Designing an antibody against a LysR-type helix-turn-helix protein

This site poses a problem of mixed chemistry. On a mostly helical surface, lysines and arginines lie among acidic residues and nonpolar side chains, so a binder must cover the greasy parts while accommodating charges of both signs. The target is an HTH lysR-type domain-containing protein from Alphaproteobacteria, possibly just one domain of it, and the binder is an antibody Fv.

Target sequence: MQIRHLSFFVTLAQEKHFGRAARACGVSQPTLSSAIQKLEKDLDAQLIERGQSFRGLTTDGIKVLAWGKRILDNYDLLRADLRVTCSDRKVRQRSGIQSGPLSQDHVKSPEL

Starting design: VH: EVQLVQSGAEVKKPGESLKISCKGSGYTFTSLAVHWVRQAPGQRLEWMGSIITNIGKPAYNQKFKDRFVFSLDTSVSTAYLQISSLKAEDTAVYYCARELTPTDDYWGQGTTVTVSS VL: DIQMTQSPSSVSASVGDRVTITCSASQGSKIWPNWYQQKPGKAPKLLIYHGDILHSGVPSRFSGSGSGTDFTLTISSLQPEDFATYYCQYDKNYRWTFGGGTKLEIK

Numbering runs sequentially along each chain, without a standard antibody scheme. All structures and outcomes here are computed, and none has been confirmed by experiment. Each mutant is made from, and compared with, the best design so far, which at first is the starting design.

1. How does light-chain K30I affect the thermodynamic favorability of binding? Result: It is predicted to stay about the same. In CDR-L1, K30 forms a salt bridge with target E15 and a backbone hydrogen bond to target Q14. Uncharged isoleucine only grazes Q14, and in the shifted pose heavy-chain P102 leaves target K63 and W67. The salt bridge appears dispensable, but the substitution offers no gain and is not kept.

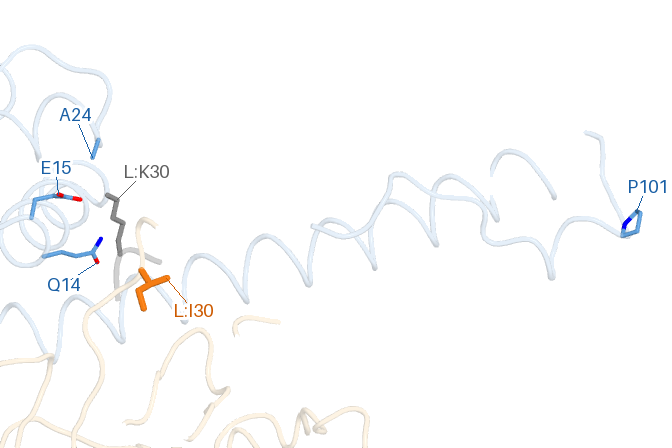
Light-chain K30I near target Q14 and E15, with the old side chain gray, the new one orange and target residues blue. Throughout, dashed lines are the polar contacts of just the one model drawn; the text counts only contacts that most of the models share.

2. Would light-chain Y49D strengthen the grip on the target? Result: No, the predicted grip weakens. Y49 is a framework residue that rests against target A66, and with aspartate there the complex cannot be modelled reliably. A short, charged side chain is probably a poor substitute for a ring covering a nonpolar spot. Tyrosine stays.

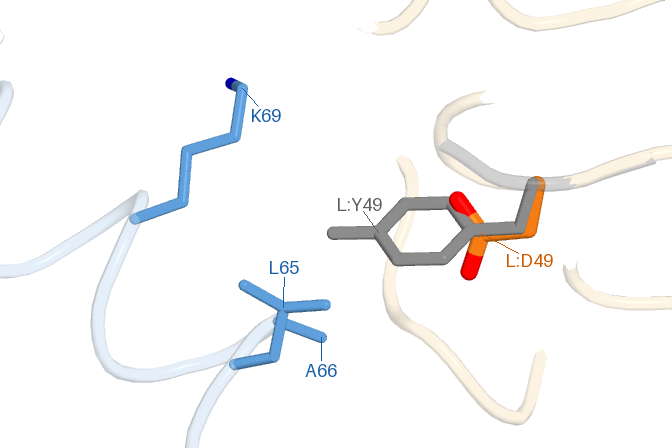
Light-chain Y49D, laid onto the earlier design's pose, with target L65, A66 and K69.

3. Are heavy-chain L100A and P102R, together with light-chain Y49H, tolerated without loss of affinity? Result: No, predicted affinity falls. In CDR-H3, L100 brushes target R70 while P102 lies against target K63, A66 and W67. Light-chain Y49 also covers A66. The mutant has no dependable pose and is set aside. Replacing a rigid proline with a long cation near target K63 could be costly, but any of the three substitutions might be responsible.

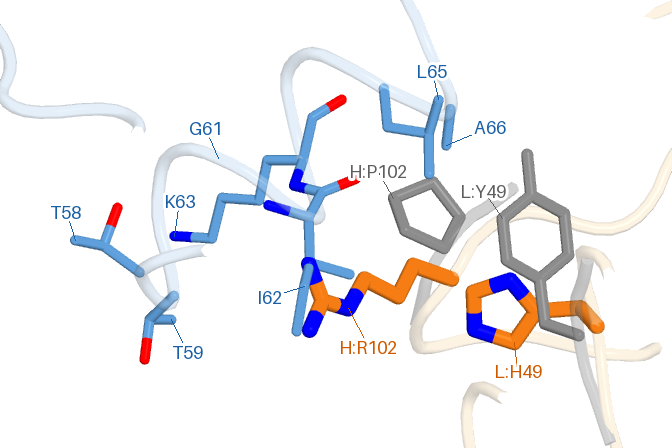
Heavy-chain P102R and light-chain Y49H, laid onto the earlier design's pose, near target I62, K63, L65 and A66.

4. Is light-chain D91G a good or bad idea for binding? Result: Neither, as computed binding holds steady. D91, in CDR-L3, makes a salt bridge and a backbone hydrogen bond with target K69, but it also sits near the like-charged target D73. Glycine makes no lasting contact, and the pose moves so that light-chain K30 packs against target Q14 and E15. Losing an attraction and a repulsion together may roughly cancel out. D91 is retained.

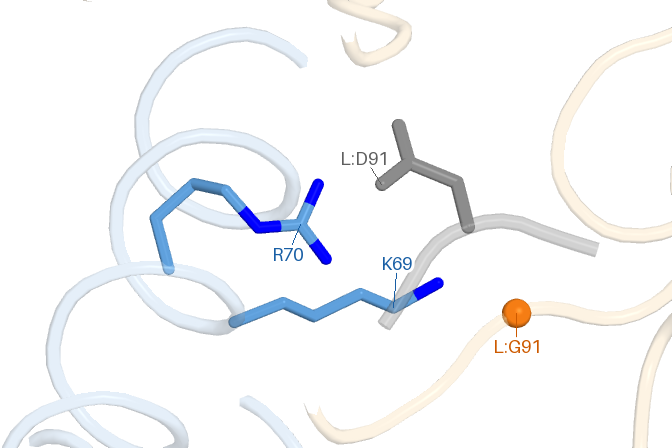
Light-chain D91G with target K69 and R70.

5. Is light-chain I31S affinity-enhancing, affinity-reducing or neutral? Result: Neutral, by prediction. I31, in CDR-L1, leans on target K69 and hydrogen-bonds to target Q14 through its backbone. Serine instead hydrogen-bonds to K69, and light-chain H50 comes to rest against that lysine. With its greasy stem and charged tip, lysine can take either kind of partner, which may explain the even trade. The substitution is not adopted.

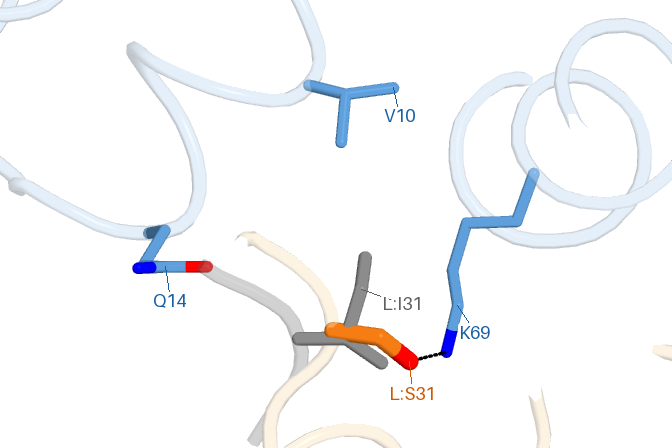
Light-chain I31S with target V10, Q14 and K69.

6. Is light-chain W32G better, worse or the same for binding? Result: Worse, in the prediction. The broad ring of W32, in CDR-L1, lies against target Q14 and K16. Glycine removes that whole surface and can loosen a loop, and no convincing pose emerges. The lost packing is a likely cause, and tryptophan stays.

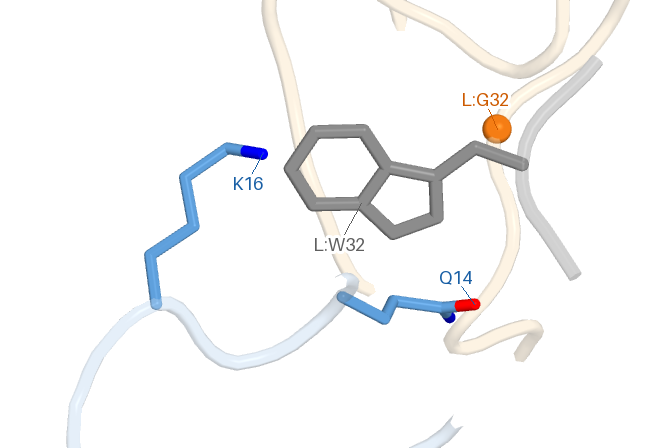
Light-chain W32G, laid onto the earlier design's pose, with target Q14 and K16.

7. What does light-chain W32Y do to the favorability of binding? Result: Predicted favorability goes down. Tyrosine keeps an aromatic ring where W32 meets target Q14 and K16, yet this mutant's placement is also uncertain. Taken with the glycine result, that suggests the position needs the size or shape of tryptophan's fused rings. W32 is kept.

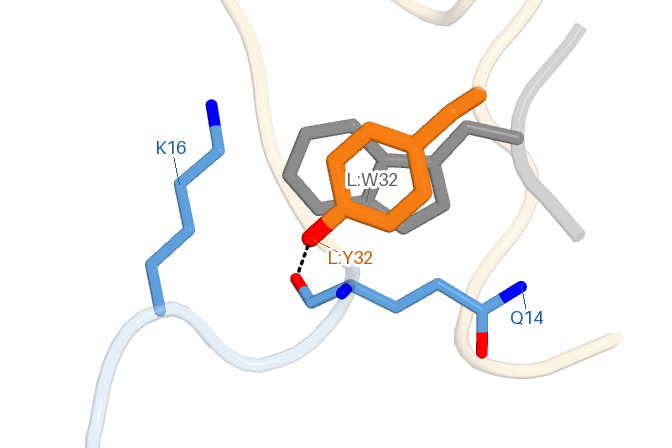
Light-chain W32Y with target Q14 and K16.

8. Would light-chain Y94F tighten the hold on the target? Result: No, the hold is expected to weaken. Y94, in CDR-L3, packs against target N74 and L77 and hydrogen-bonds to N74. Phenylalanine lacks only the hydroxyl, yet it yields no trustworthy pose. The hydroxyl therefore seems important, plausibly as a partner for the asparagine's amide, and tyrosine remains.

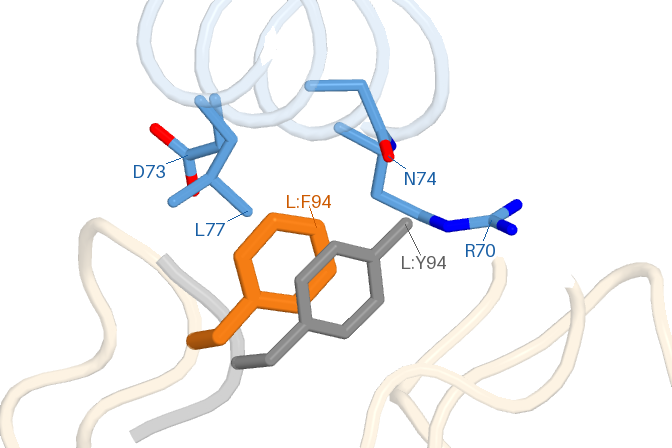
Light-chain Y94F with target R70, D73, N74 and L77.

9. Is heavy-chain T101S tolerated without loss of affinity? Result: Yes, and predicted affinity even improves. T101, in CDR-H3, presses against target W67, whereas serine, a methyl group smaller, only skims it. The pose shifts and heavy-chain P102 loses its packing on target A66. These losses do not explain the gain, though a smaller residue may let the loop settle differently. This mutant becomes the best design so far.

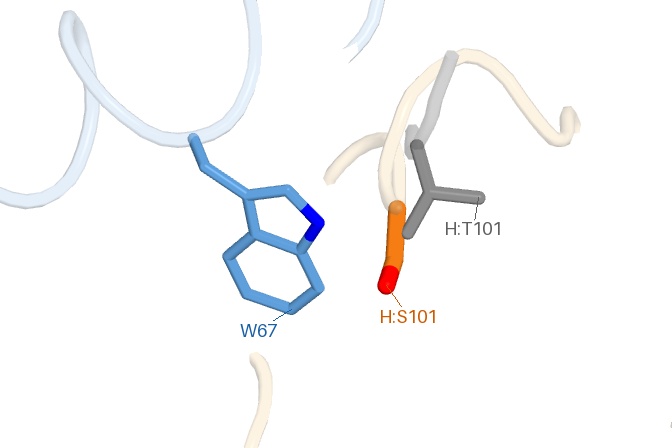
Heavy-chain T101S with target W67.

10. Is light-chain D91Y good or bad for binding? Result: Neither, with modelled binding about level. In the design carrying heavy-chain S101, light-chain D91 now forms its salt bridge with target R70. Tyrosine gives that up and makes only glancing contact with target D73. The pose shifts, and heavy-chain E99 loses its own packing and salt bridge with R70. The contacts do not reveal why this costs so little. The substitution is not kept.

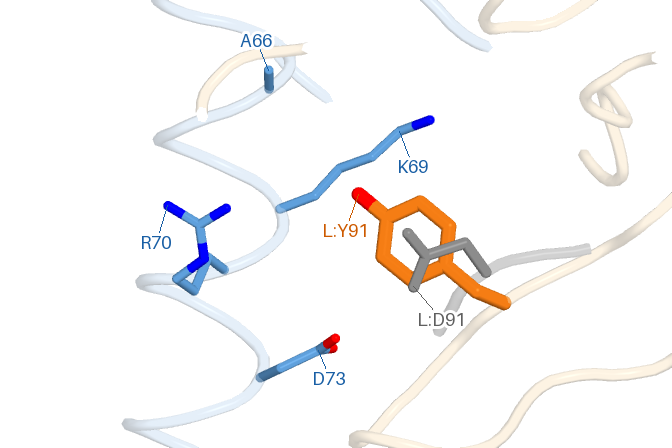
Light-chain D91Y with target A66, K69, R70 and D73.

11. Does light-chain D91Q enhance affinity, reduce it or leave it alone? Result: It is computed to be neutral. Glutamine is polar but uncharged, and it replaces the salt bridge to target R70 with no persistent contact. Heavy-chain E99 again lets go of R70. Since glycine, tyrosine and glutamine are all tolerated, the charge here seems to add little overall, perhaps because pairing charges means stripping water from them. D91 stays.

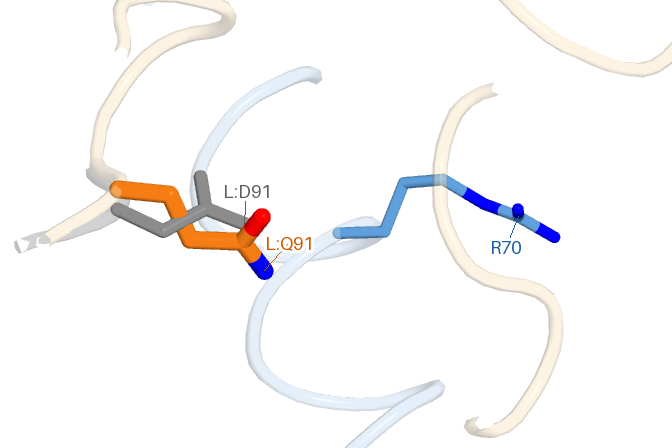
Light-chain D91Q with target R70.

12. Is heavy-chain N54Y, combined with light-chain H55E and N93Y, better, worse or the same? Result: Better, as predicted binding goes. In CDR-L3, N93 makes a backbone hydrogen bond to target D73. Y93 keeps it, packs against target D73, D76 and L77, and hydrogen-bonds to D76. As the pose shifts, light-chain K92 also packs on D73. Heavy-chain position 54, in CDR-H2, goes from no regular contact to brushing target N74, while light-chain position 55, in CDR-L2, engages the target neither before nor after. Y93 is the likeliest contributor, offering a ring for the leucine and a hydroxyl for the aspartate, but no mutant isolates it. All three substitutions carry forward.

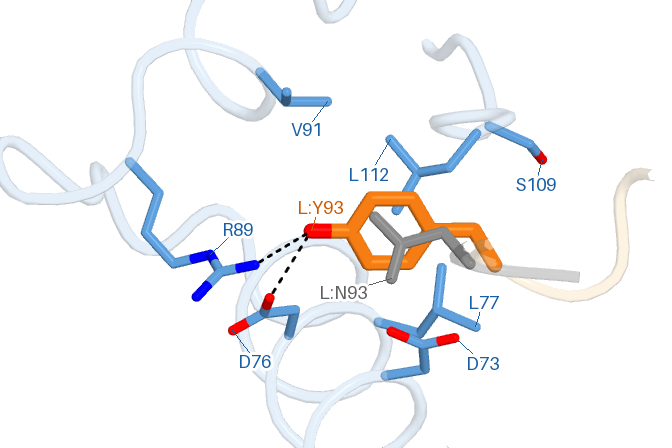
Light-chain N93Y near target D73, D76, L77 and S109.

13. How does heavy-chain D105T change the favorability of binding? Result: Predicted favorability goes up. Neither aspartate nor threonine at this CDR-H3 position holds a contact with the target, but the pose changes. Heavy-chain S101 now packs on target W67, and heavy-chain P102 trades target K63 for A66 and W67. Light-chain Y49 loses a hydrogen bond to target K69. The benefit is presumably indirect, with the loop seated better on the nonpolar patch. This mutant is now the best design so far.

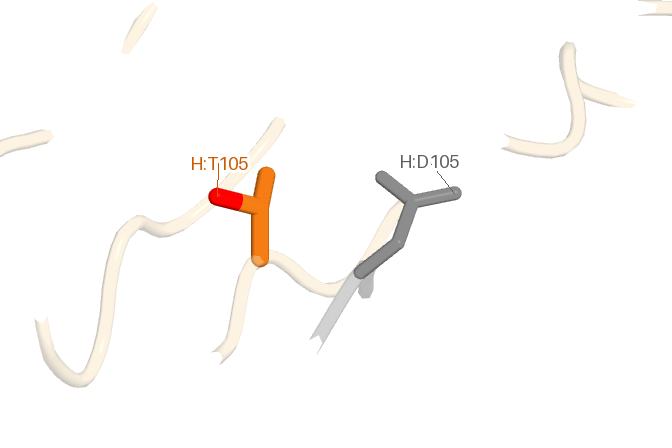
Heavy-chain D105T, with the old binder laid onto the new pose and no target residue close enough to be drawn.

14. Would heavy-chain K57R strengthen the grip? Result: No, predicted binding stays roughly where it was. K57, in CDR-H2, has no stable contact with the target. Arginine keeps the positive charge and reaches target L112, the last residue of the chain. A contact with a possibly mobile end may be worth little, and the substitution is not adopted.

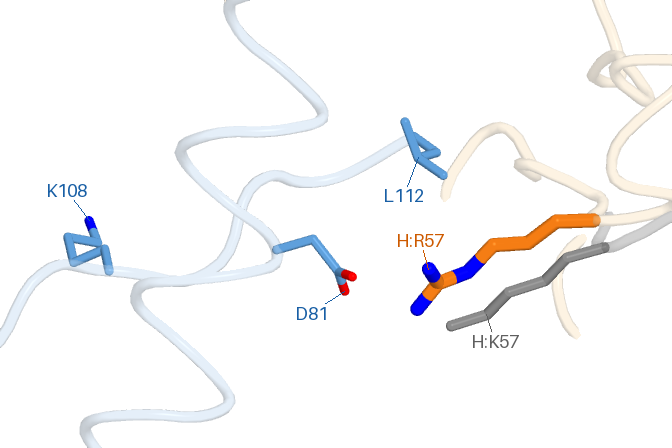
Heavy-chain K57R with target D81, K108 and L112.

15. Is heavy-chain I55L tolerated without loss of affinity? Result: Yes, with predicted affinity essentially unchanged. Neither isoleucine nor leucine touches the target consistently from this CDR-H2 position. Swapping nonpolar side chains of equal size outside the interface probably alters little, and I55 remains.

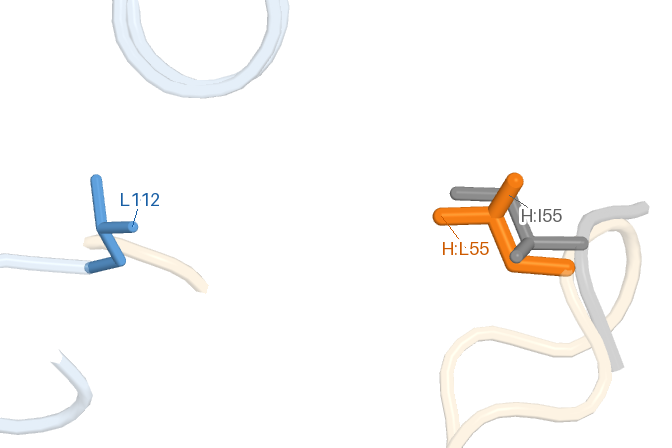
Heavy-chain I55L with target L112.

16. Is heavy-chain K57D a good or bad idea for binding? Result: A bad idea, as computed binding drops sharply. The mutant has no credible pose, and the contacts cannot account for this, because K57 makes no lasting one. Since arginine is tolerated, the charge reversal or the shorter side chain may upset the loop or its longer-range attraction to the target. Lysine stays.

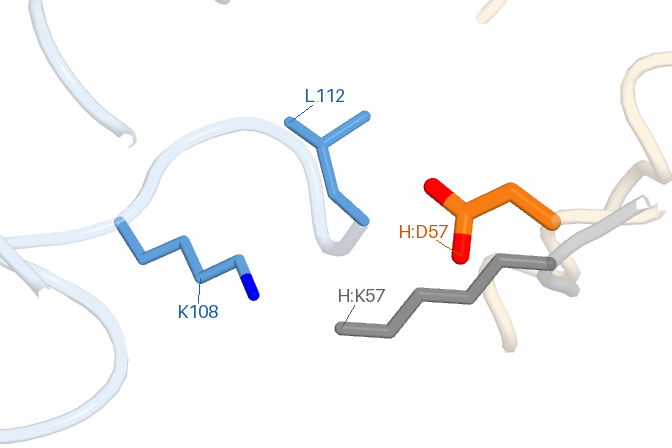
Heavy-chain K57D, laid onto the earlier design's pose, with target K108 and L112.

17. Is light-chain D52E affinity-enhancing, affinity-reducing or neutral? Result: It is predicted to reduce affinity. D52, in CDR-L2, forms a salt bridge with target K16, which glutamate keeps while adding packing against the lysine. However, light-chain H50 loses its hydrogen bond to the backbone of target A13, and light-chain K30 comes off target Q14, although it also moves away from the like-charged target R20. The extra methylene seems to preserve the charge pair at its neighbors' expense. Aspartate is retained.

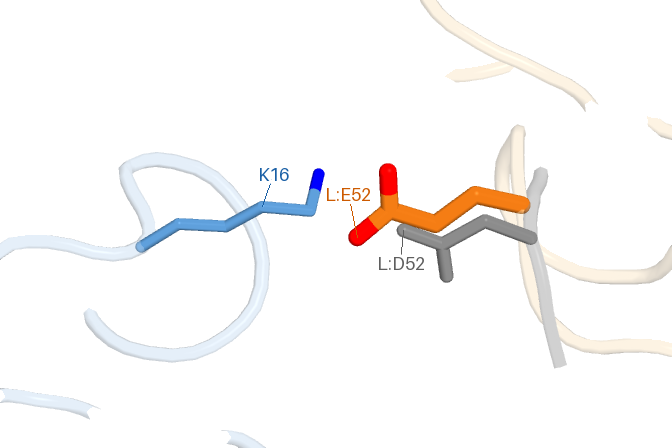
Light-chain D52E with target K16.

The best design overall is mutant 13, carrying heavy-chain N54Y, T101S and D105T and light-chain H55E and N93Y. It is predicted to bind far better than the starting design, and its interface is modelled with confidence.

Final design: VH: EVQLVQSGAEVKKPGESLKISCKGSGYTFTSLAVHWVRQAPGQRLEWMGSIITYIGKPAYNQKFKDRFVFSLDTSVSTAYLQISSLKAEDTAVYYCARELSPTDTYWGQGTTVTVSS VL: DIQMTQSPSSVSASVGDRVTITCSASQGSKIWPNWYQQKPGKAPKLLIYHGDILESGVPSRFSGSGSGTDFTLTISSLQPEDFATYYCQYDKYYRWTFGGGTKLEIK

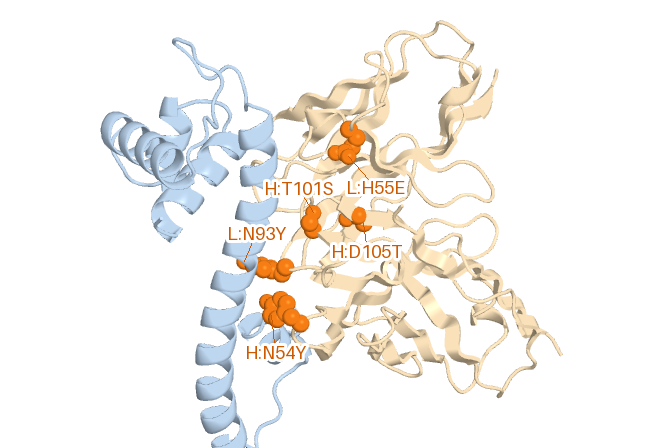
The whole final complex, with the target pale blue, the binder pale orange and the side chains that differ from the start as orange spheres.

What, then, does this target want from a binder? The predictions favor aromatic side chains that combine packing with hydrogen bonding. Light-chain W32 covers target Q14 and K16 and bonds to the Q14 backbone. Light-chain Y94 meets target R70, N74 and L77, with its hydroxyl apparently needed. Light-chain Y93 lies across target D73, D76 and L77, and heavy-chain Y54 hydrogen-bonds to target N74, though these two are tested only as part of a group.

On the nonpolar stretch, the predictions favor light-chain Y49 over target L65 and A66, and compact heavy-chain S101 and P102 against target W67, apparently helped from outside the interface by heavy-chain T105. Among the charges, they favor the short acid light-chain D52 opposite target K16, and lysine or arginine at heavy-chain 57. The salt bridges to target E15 and R70 appear less important, and light-chain positions 30, 31 and 91 accept the replacements tried.

The substitutions to avoid, according to the same predictions, are those that shrink light-chain W32, strip the hydroxyl from light-chain Y94, lengthen light-chain D52, or put aspartate at light-chain 49 or, above all, heavy-chain 57.